# Minibinder variants against a cyanobacterial acyl carrier protein

The target was an acyl carrier protein from Cyanophyceae.

Target sequence: MTQIQTTSSFTTESIQAWFIAQIAEQTSIDPEDIDVNDRFDNFGLNSARAMLIASRAEKMLGFQLSPSWLWHYPTIAGLSQRLAEEAQQLEADLLQTLDHRNPSPSPQRNRNQINS

Starting binder: SDEERFERLYRKFMRIVVPALEENPDAADDPALNEAAFDRAGLSDDDRRKARLFFMPGPAGDYERLRRELLQ

Here is the predicted structure of the unmutated complex.
């Protein structure tokens, strides 16, 4: 089973683990008792706490979460998969854009990438 | 589009509520503390009505009702 795991990649599994930790923090439920197939509203999250978790997810992922995603994907598993797909799409788009900015790329380095 | 307007309203209210929760986590369980954040932000009565709709408890299935109310 080959899984692409880099030190910074977002996968369904890594996002699920992150949500479990956040929900445990906001609800005091033991992380081992959090079922990724339960609906978010079964954990006793109110809208304010859900909005806080969503804001933190946006900071972690580097893109905005559509509020429609929170309502169309009401489980940790479903939302994590949707977010992983979005993160991978944006990463692919960024790599394409960076290739266009390097009209004659050096085999080793591009000076325009020093700041990251 | 109506979705873009809805997302802008969502963003506006998230920016008010999230800092209030970071300052006082108990505000998540106390609507009066959310109202204090609305007061500090200087929200009009109409904006407060809309913000309260965002923070109503409810299942994900209330999205269309909330969107319709916020886009009036």
């Amino acid at each position: 089973m080959t899984q692409i795991q880099t030190t910074s990649s977002f996968t369904t599994e890594s996002i699920q683990a992150w949500f479990i930790a956040q929900i445990a923090e906001q609800t005091s439920i033991d992380p081992e008792d959090i079922d990724v197939n339960d609906r978010f509203d079964n954990f006793g999250l109110n809208s304010a706490r859900a909005m806080l978790i969503a804001s933190r997810a946006e900071k972690m992922l580097g893109f905005q979460l559509s509020p429609s995603w929170l309502w169309h994907y009401p489980t940790i598993a479903g939302l994590s998969q949707r977010l992983a797909e979005e993160a991978q799409q944006l990463e692919a788009d960024l790599l394409q854009t960076l290739d266009h900015r390097n009209p004659s790329p050096s085999p080793q380095r591009n000076r325009n990438q020093i700041n990251s | 589009s109506d979705e873009e307007r809805f997302e802008r309203l969502y963003r506006k209210f998230m920016r008010i509520v999230v800092p209030a929760l970071e300052e006082n986590p108990d505000a998540a369980d106390d609507p009066a503390l959310n109202e204090a954040a609305f007061d500090r932000a200087g929200l009009s009565d109409d904006d407060r009505r809309k913000a309260r709709l965002f923070f109503m408890p409810g299942p994900a299935g209330d999205y269309e009702r909330l969107r319709r109310e916020l886009l009036q």

All structures and binding outcomes here are computed predictions rather than measurements.

## 1. A60L

Binder loop residue A60 only grazed the target's R39 and W71. Binding with A60L was predicted to hold. The leucine reached target S47, apparently to little benefit, and the starting design remained the current lead.

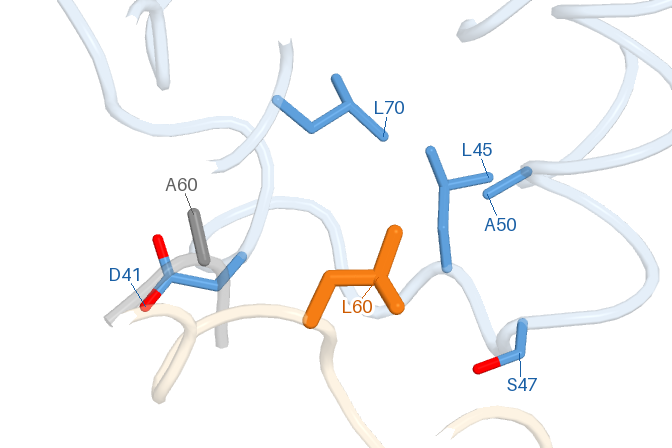
A60L near target D41, L45, S47, A50 and L70, with the old side chain gray, the new one orange and target residues blue. The close-ups each come from a single predicted structure, whose polar contacts are dashed; the discussion ignores those that don't recur across predictions.

## 2. R11D, E22L, F54Y

Binder R11, in helix 1, formed a salt bridge with target E58, lay against Q64 and hydrogen-bonded to the L65 backbone. The binder's E22 touched target L52, and its F54 brushed S47. Were the binder to take on all three replacements, a large loss of binding would be expected. No reliable pose emerged. Aspartate facing E58 might turn attraction into repulsion, though R11D was not tested alone.

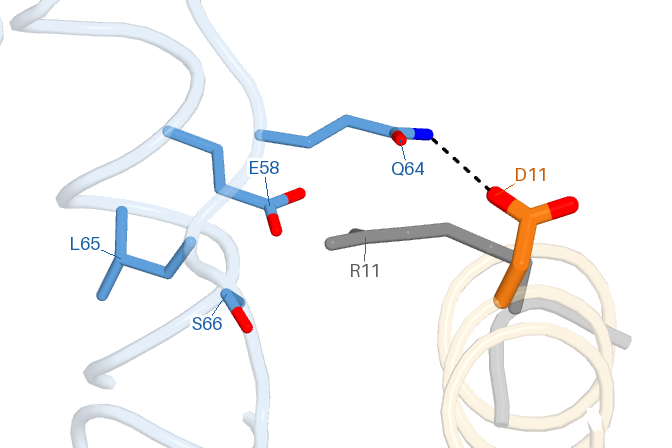
R11D near target E58, Q64, L65 and S66.

## 3. E7M

Binder E7, in helix 1, hydrogen-bonded to target S66 and rested on S66 and P67. In the model, E7M seemed neutral for binding and was not retained. Methionine kept the packing without the hydrogen bond, suggesting that the bond was dispensable.

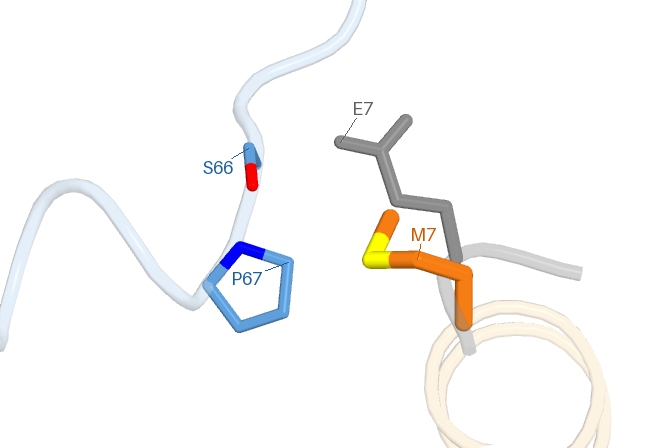
E7M beside target S66 and P67.

## 4. M14P, G58L, A60S

Binder M14 lay against target M51, A54 and S55, while the binder's loop residues G58 and A60 made little or no contact. These replacements made predicted binding weaker, and the pose became uncertain. Proline may have distorted helix 1, although losing the flexible glycine could also have mattered.

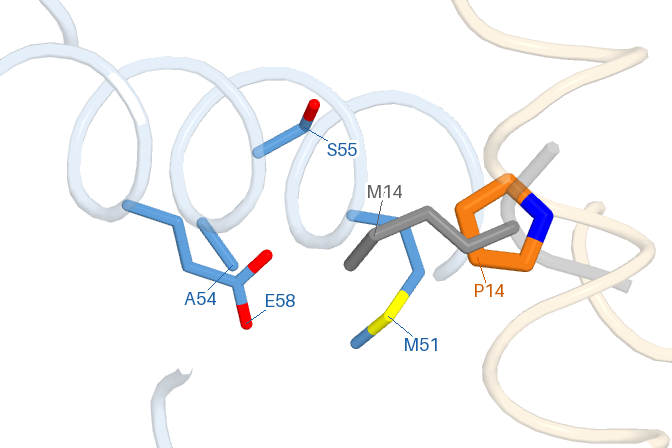
M14P near target M51, A54, S55 and E58.

## 5. Y10I, F54E, Y63A

Binder Y10 covered target M51 and P67, binder F54 skimmed S47, and binder Y63, in helix 5, met S68 and W71. It seemed that this set, placed in the current lead, was unfavorable to predicted binding. The complex could not be modelled reliably. Removing three aromatic rings probably cost packing, but their contributions could not be separated.

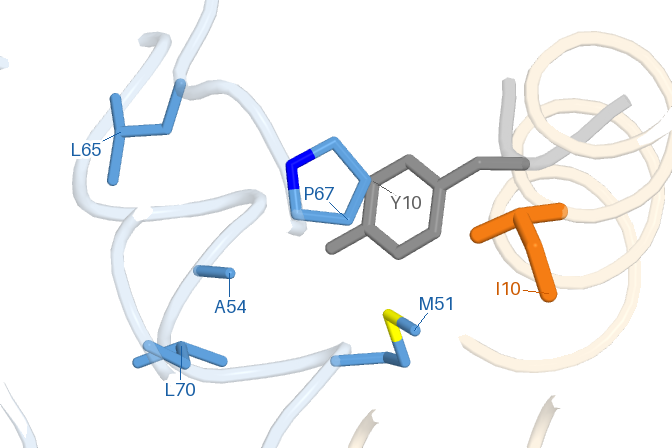
Y10I near target M51, A54, L65, P67 and L70.

## 6. L21K

Binder L21, in helix 1, rested on target A48. Binding with L21K was predicted to worsen. Lysine still reached A48, but the backbone of binder A28 lost its hydrogen bond to target N46. A positive charge was probably ill suited to a nonpolar site bordering the target's R49.

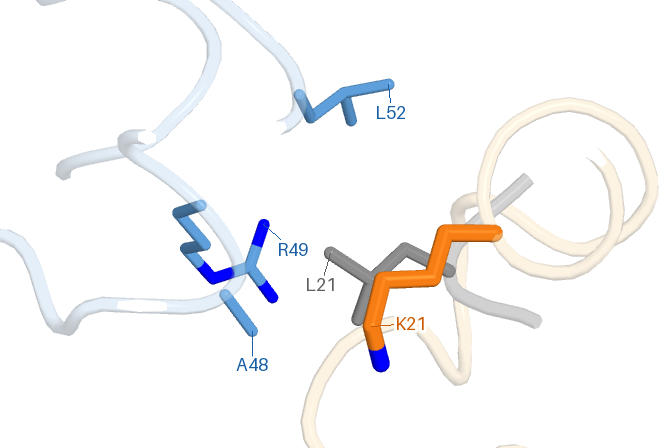
L21K near target A48, R49 and L52.

## 7. M14Q, R67Y, E69A

Binder M14 contacted target M51, A54 and S55; the binder's R67 and E69, in helix 5, had no lasting partners. With these replacements, the expected result was an improvement in binding, and the variant became the current lead. Q14 kept the M51 contact and hydrogen-bonded to target E58, Y67 settled against target W71, and A69 stayed clear. The polar bond and aromatic packing were both plausible contributors.

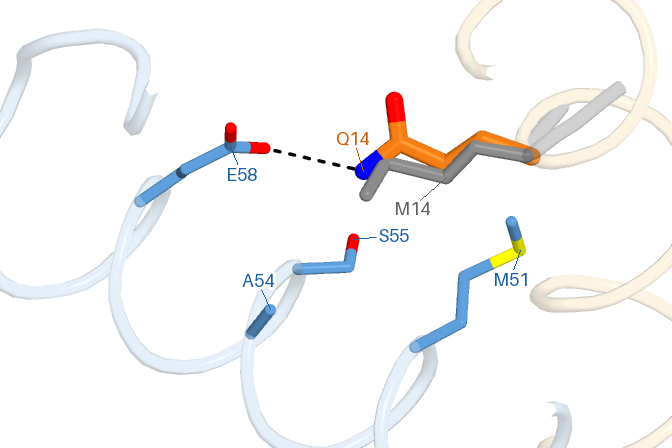
M14Q near target M51, A54, S55 and E58.

## 8. Q14M, F54V, P59L

Binder Q14 engaged target M51 and E58, binder F54 now lay on S47 and M51, and binder P59 grazed D41 and L45. The variant seemed binding-neutral in the calculation and was set aside. M14 returned to target A54 and S55, the V54 backbone hydrogen-bonded to S47, and L59 made no stable contact. Glutamine at position 14 therefore appeared inessential, unless the other replacements compensated.

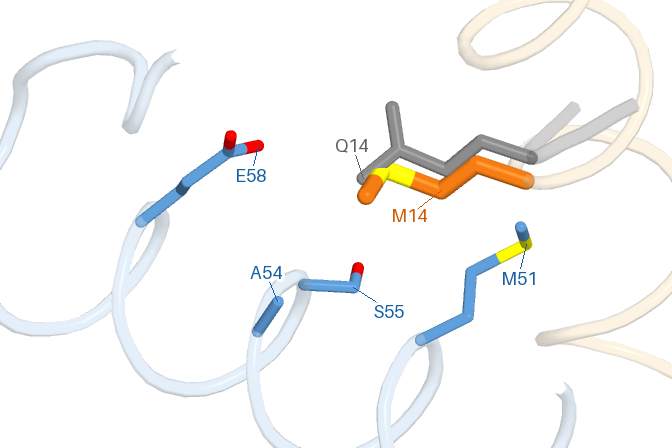
Q14M near target M51, A54, S55 and E58.

## 9. V18D

Binder V18, in helix 1, nestled against target M51, L52 and S55. V18D made computed binding weaker. Aspartate hydrogen-bonded to S55 but gave up the nonpolar packing. New polar contacts elsewhere probably could not repay the cost of placing a charge against methionine and leucine.

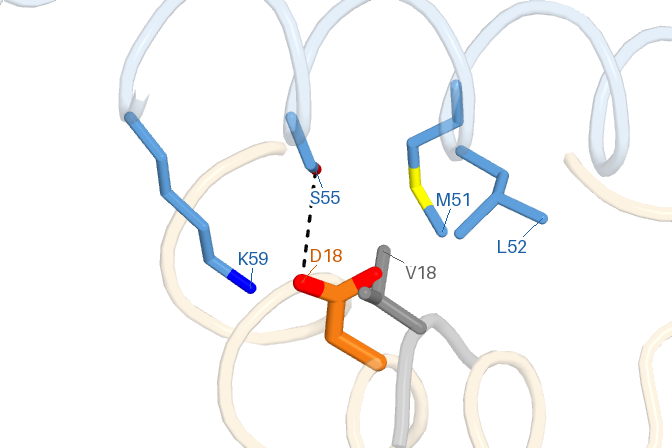
V18D near target M51, L52, S55 and K59.

## 10. Y10D

The ring of binder Y10 spanned target M51 and P67. In the current lead, Y10D appeared unfavorable to predicted binding. Aspartate reached only P67, and binder Q14 lost its hydrogen bond to target E58. This surface likely needed a large, mostly nonpolar side chain, consistent with the earlier variant containing Y10I.

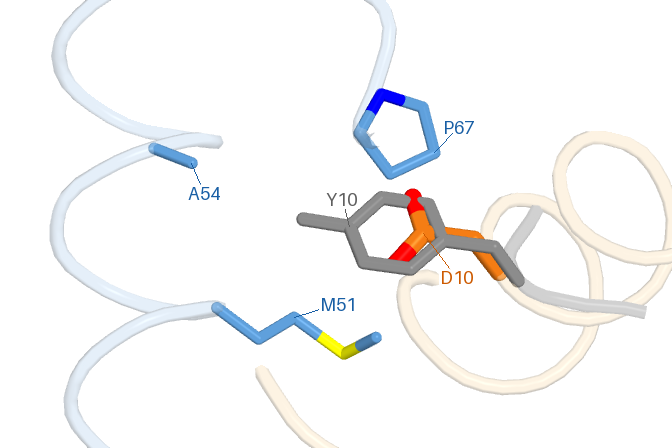
Y10D near target M51, A54 and P67.

## 11. F54V, L66Q, Y67F

Binder F54 contacted target S47 and M51, binder L66 barely reached S47, and binder Y67 leaned on W71. Binding with these replacements was predicted to hold, leaving the current lead unchanged. V54 again made a backbone hydrogen bond to target S47, Q66 remained marginal, and F67 preserved the W71 contact. The tyrosine hydroxyl thus seemed unnecessary.

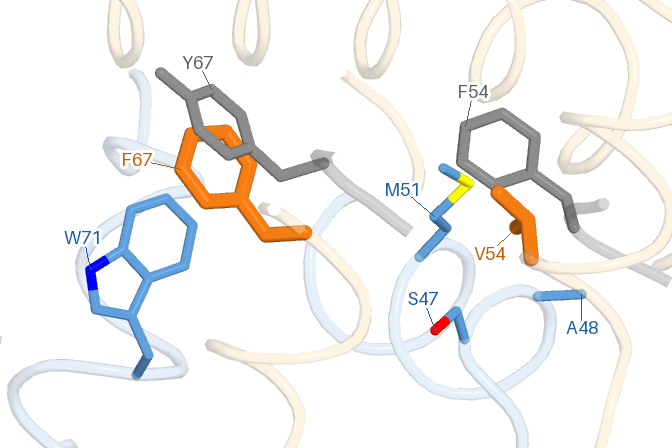
F54V and Y67F with target S47, A48, M51 and W71.

## 12. E3R, E7D, Y63M

Binder E3 hydrogen-bonded to target S68, binder E7 touched P67, and binder Y63 now rested on L70. Were the binder to adopt these replacements, essentially no change in binding would be expected, and none was kept. R3 lost contact, D7 stayed on target P67, and M63 reached both L70 and W71. Added packing may have offset the lost bond, or neither may have mattered much.

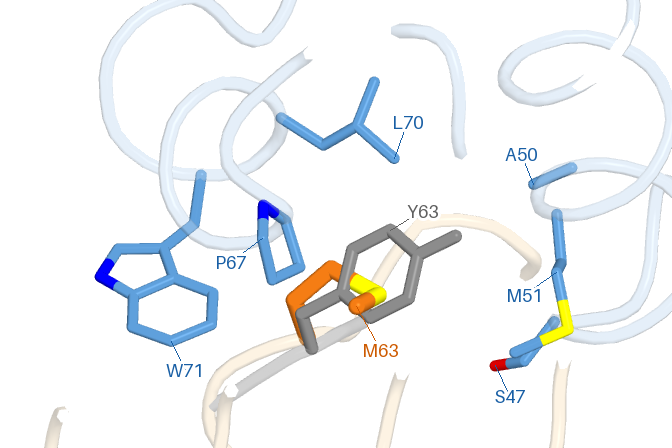
Y63M near target S47, A50, M51, P67, L70 and W71.

## 13. Y63F

Binder Y63 lay against target L70. Y63F seemed to help modelled binding and entered the current lead. Phenylalanine contacted both L70 and W71, although hydrogen bonds from the binder's E3 and A60 disappeared. Without the hydroxyl, the ring probably suited this hydrophobic patch better. Reaching W71 might not be the whole explanation, since the methionine variant had done so too.

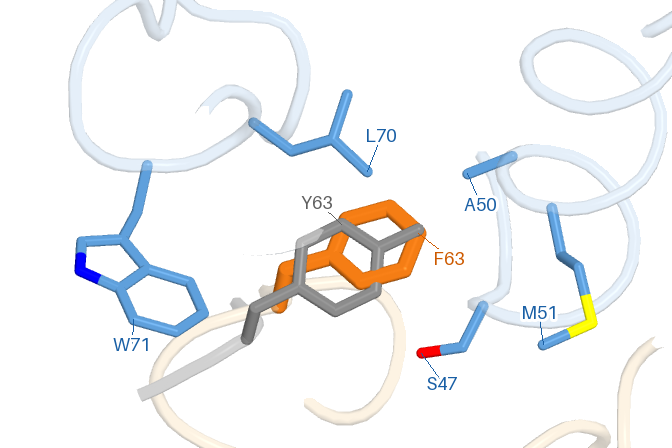
Y63F near target S47, A50, M51, L70 and W71.

## 14. F6M, A28S, F55L

Binder F6 covered target P67 and W71. The binder's A28, in helix 2, touched target R49 and bonded to N46 through its backbone, while its F55, in helix 4, met A48. These replacements made predicted binding much weaker. M6 retained only target W71, S28 hydrogen-bonded to N46 and R49, and L55 stayed on A48. Losing two rings may have mattered, but the contacts hardly explained so large a decline.

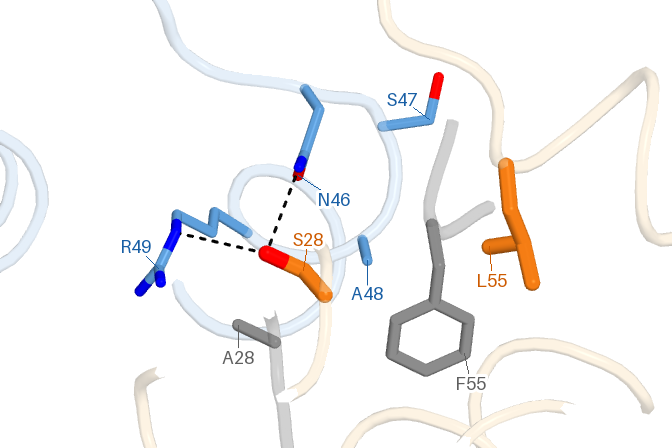
A28S and F55L near target N46, S47, A48 and R49.

## 15. Y67L

Binder Y67 sat against target W71. It seemed that Y67L, placed in the current lead, was strongly unfavorable to predicted binding. Leucine still touched W71, so no lost partner accounted for the result. Given the earlier tolerance of phenylalanine, a flat aromatic face probably fitted the tryptophan better than a branched chain.

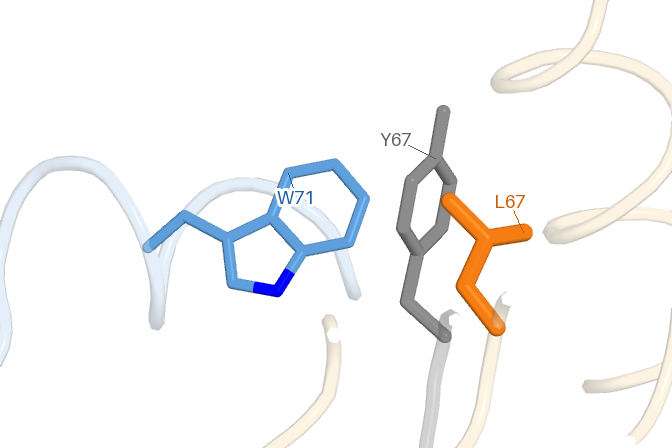
Y67L beside target W71.

## 16. E22W, F55N, A60T

Binder E22 touched target L52 and formed a salt bridge with R56, binder F55 rested on A48, and binder A60 had no persistent contact. Binding with these replacements was predicted to worsen. W22 spread over target L52, S55, R56 and K59, and T60 reached D41, but N55 only brushed N46 and A48. The lost salt bridge or phenylalanine may have outweighed the wider contact.

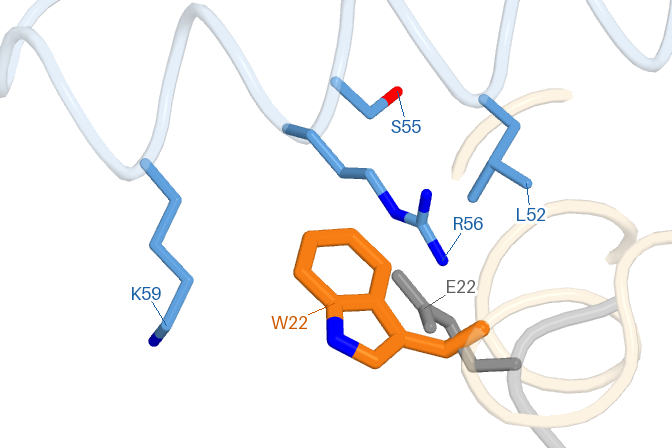
E22W near target L52, S55, R56 and K59.

## 17. P25D, N34L, L66R

The binder's P25, in helix 2, and N34, in helix 3, had no regular target contacts, and its L66 grazed target S47. With these replacements, the expected result was an improvement in binding, and all were retained. D25 formed a salt bridge with target R49, R66 hydrogen-bonded to S47, and L34 stayed off the interface. Binder E22 also switched from target R56 to K59. The new polar pairings probably helped, though none was isolated.

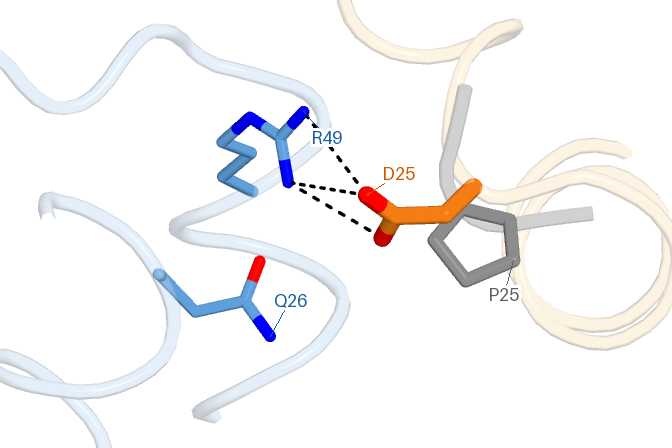
P25D near target Q26 and R49.

## What the predictions favored

The best design carried M14Q, P25D, N34L, Y63F, L66R, Y67 in place of R67, and E69A. It was predicted to bind far better than the starting binder, with a confidently modelled interface.

Final binder: SDEERFERLYRKFQRIVVPALEENDDAADDPALLEAAFDRAGLSDDDRRKARLFFMPGPAGDFERRYRALLQ

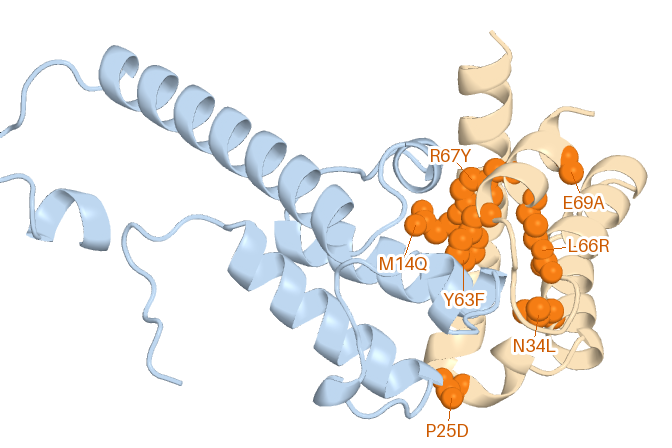
The final complex, with the target pale blue, the binder pale orange and side chains differing from the start as orange spheres.

The predictions favored nonpolar coverage of target A48, M51, L52 and P67, supplied by binder Y10, V18 and L21 alongside F6, V17 and F55. They also favored an aromatic ring at binder position 67 against target W71, and phenylalanine over tyrosine at 63, which finally lay against target F40, D41 and A50.

Around this core, the best design paired binder R11 and Q14 with target E58, binder D25 and D29 with target R49, binder E22 with target K59, and binder R66 with target S47. These pairings were not tested singly. Binder positions 7 and 60 tolerated methionine and leucine, respectively.

The predictions argued most directly against charges at binder positions 10, 18 and 21, and against leucine at 67. Combined variants also counselled caution over reversing the charge at 11, placing proline at 14, or removing the rings at 6 and 55.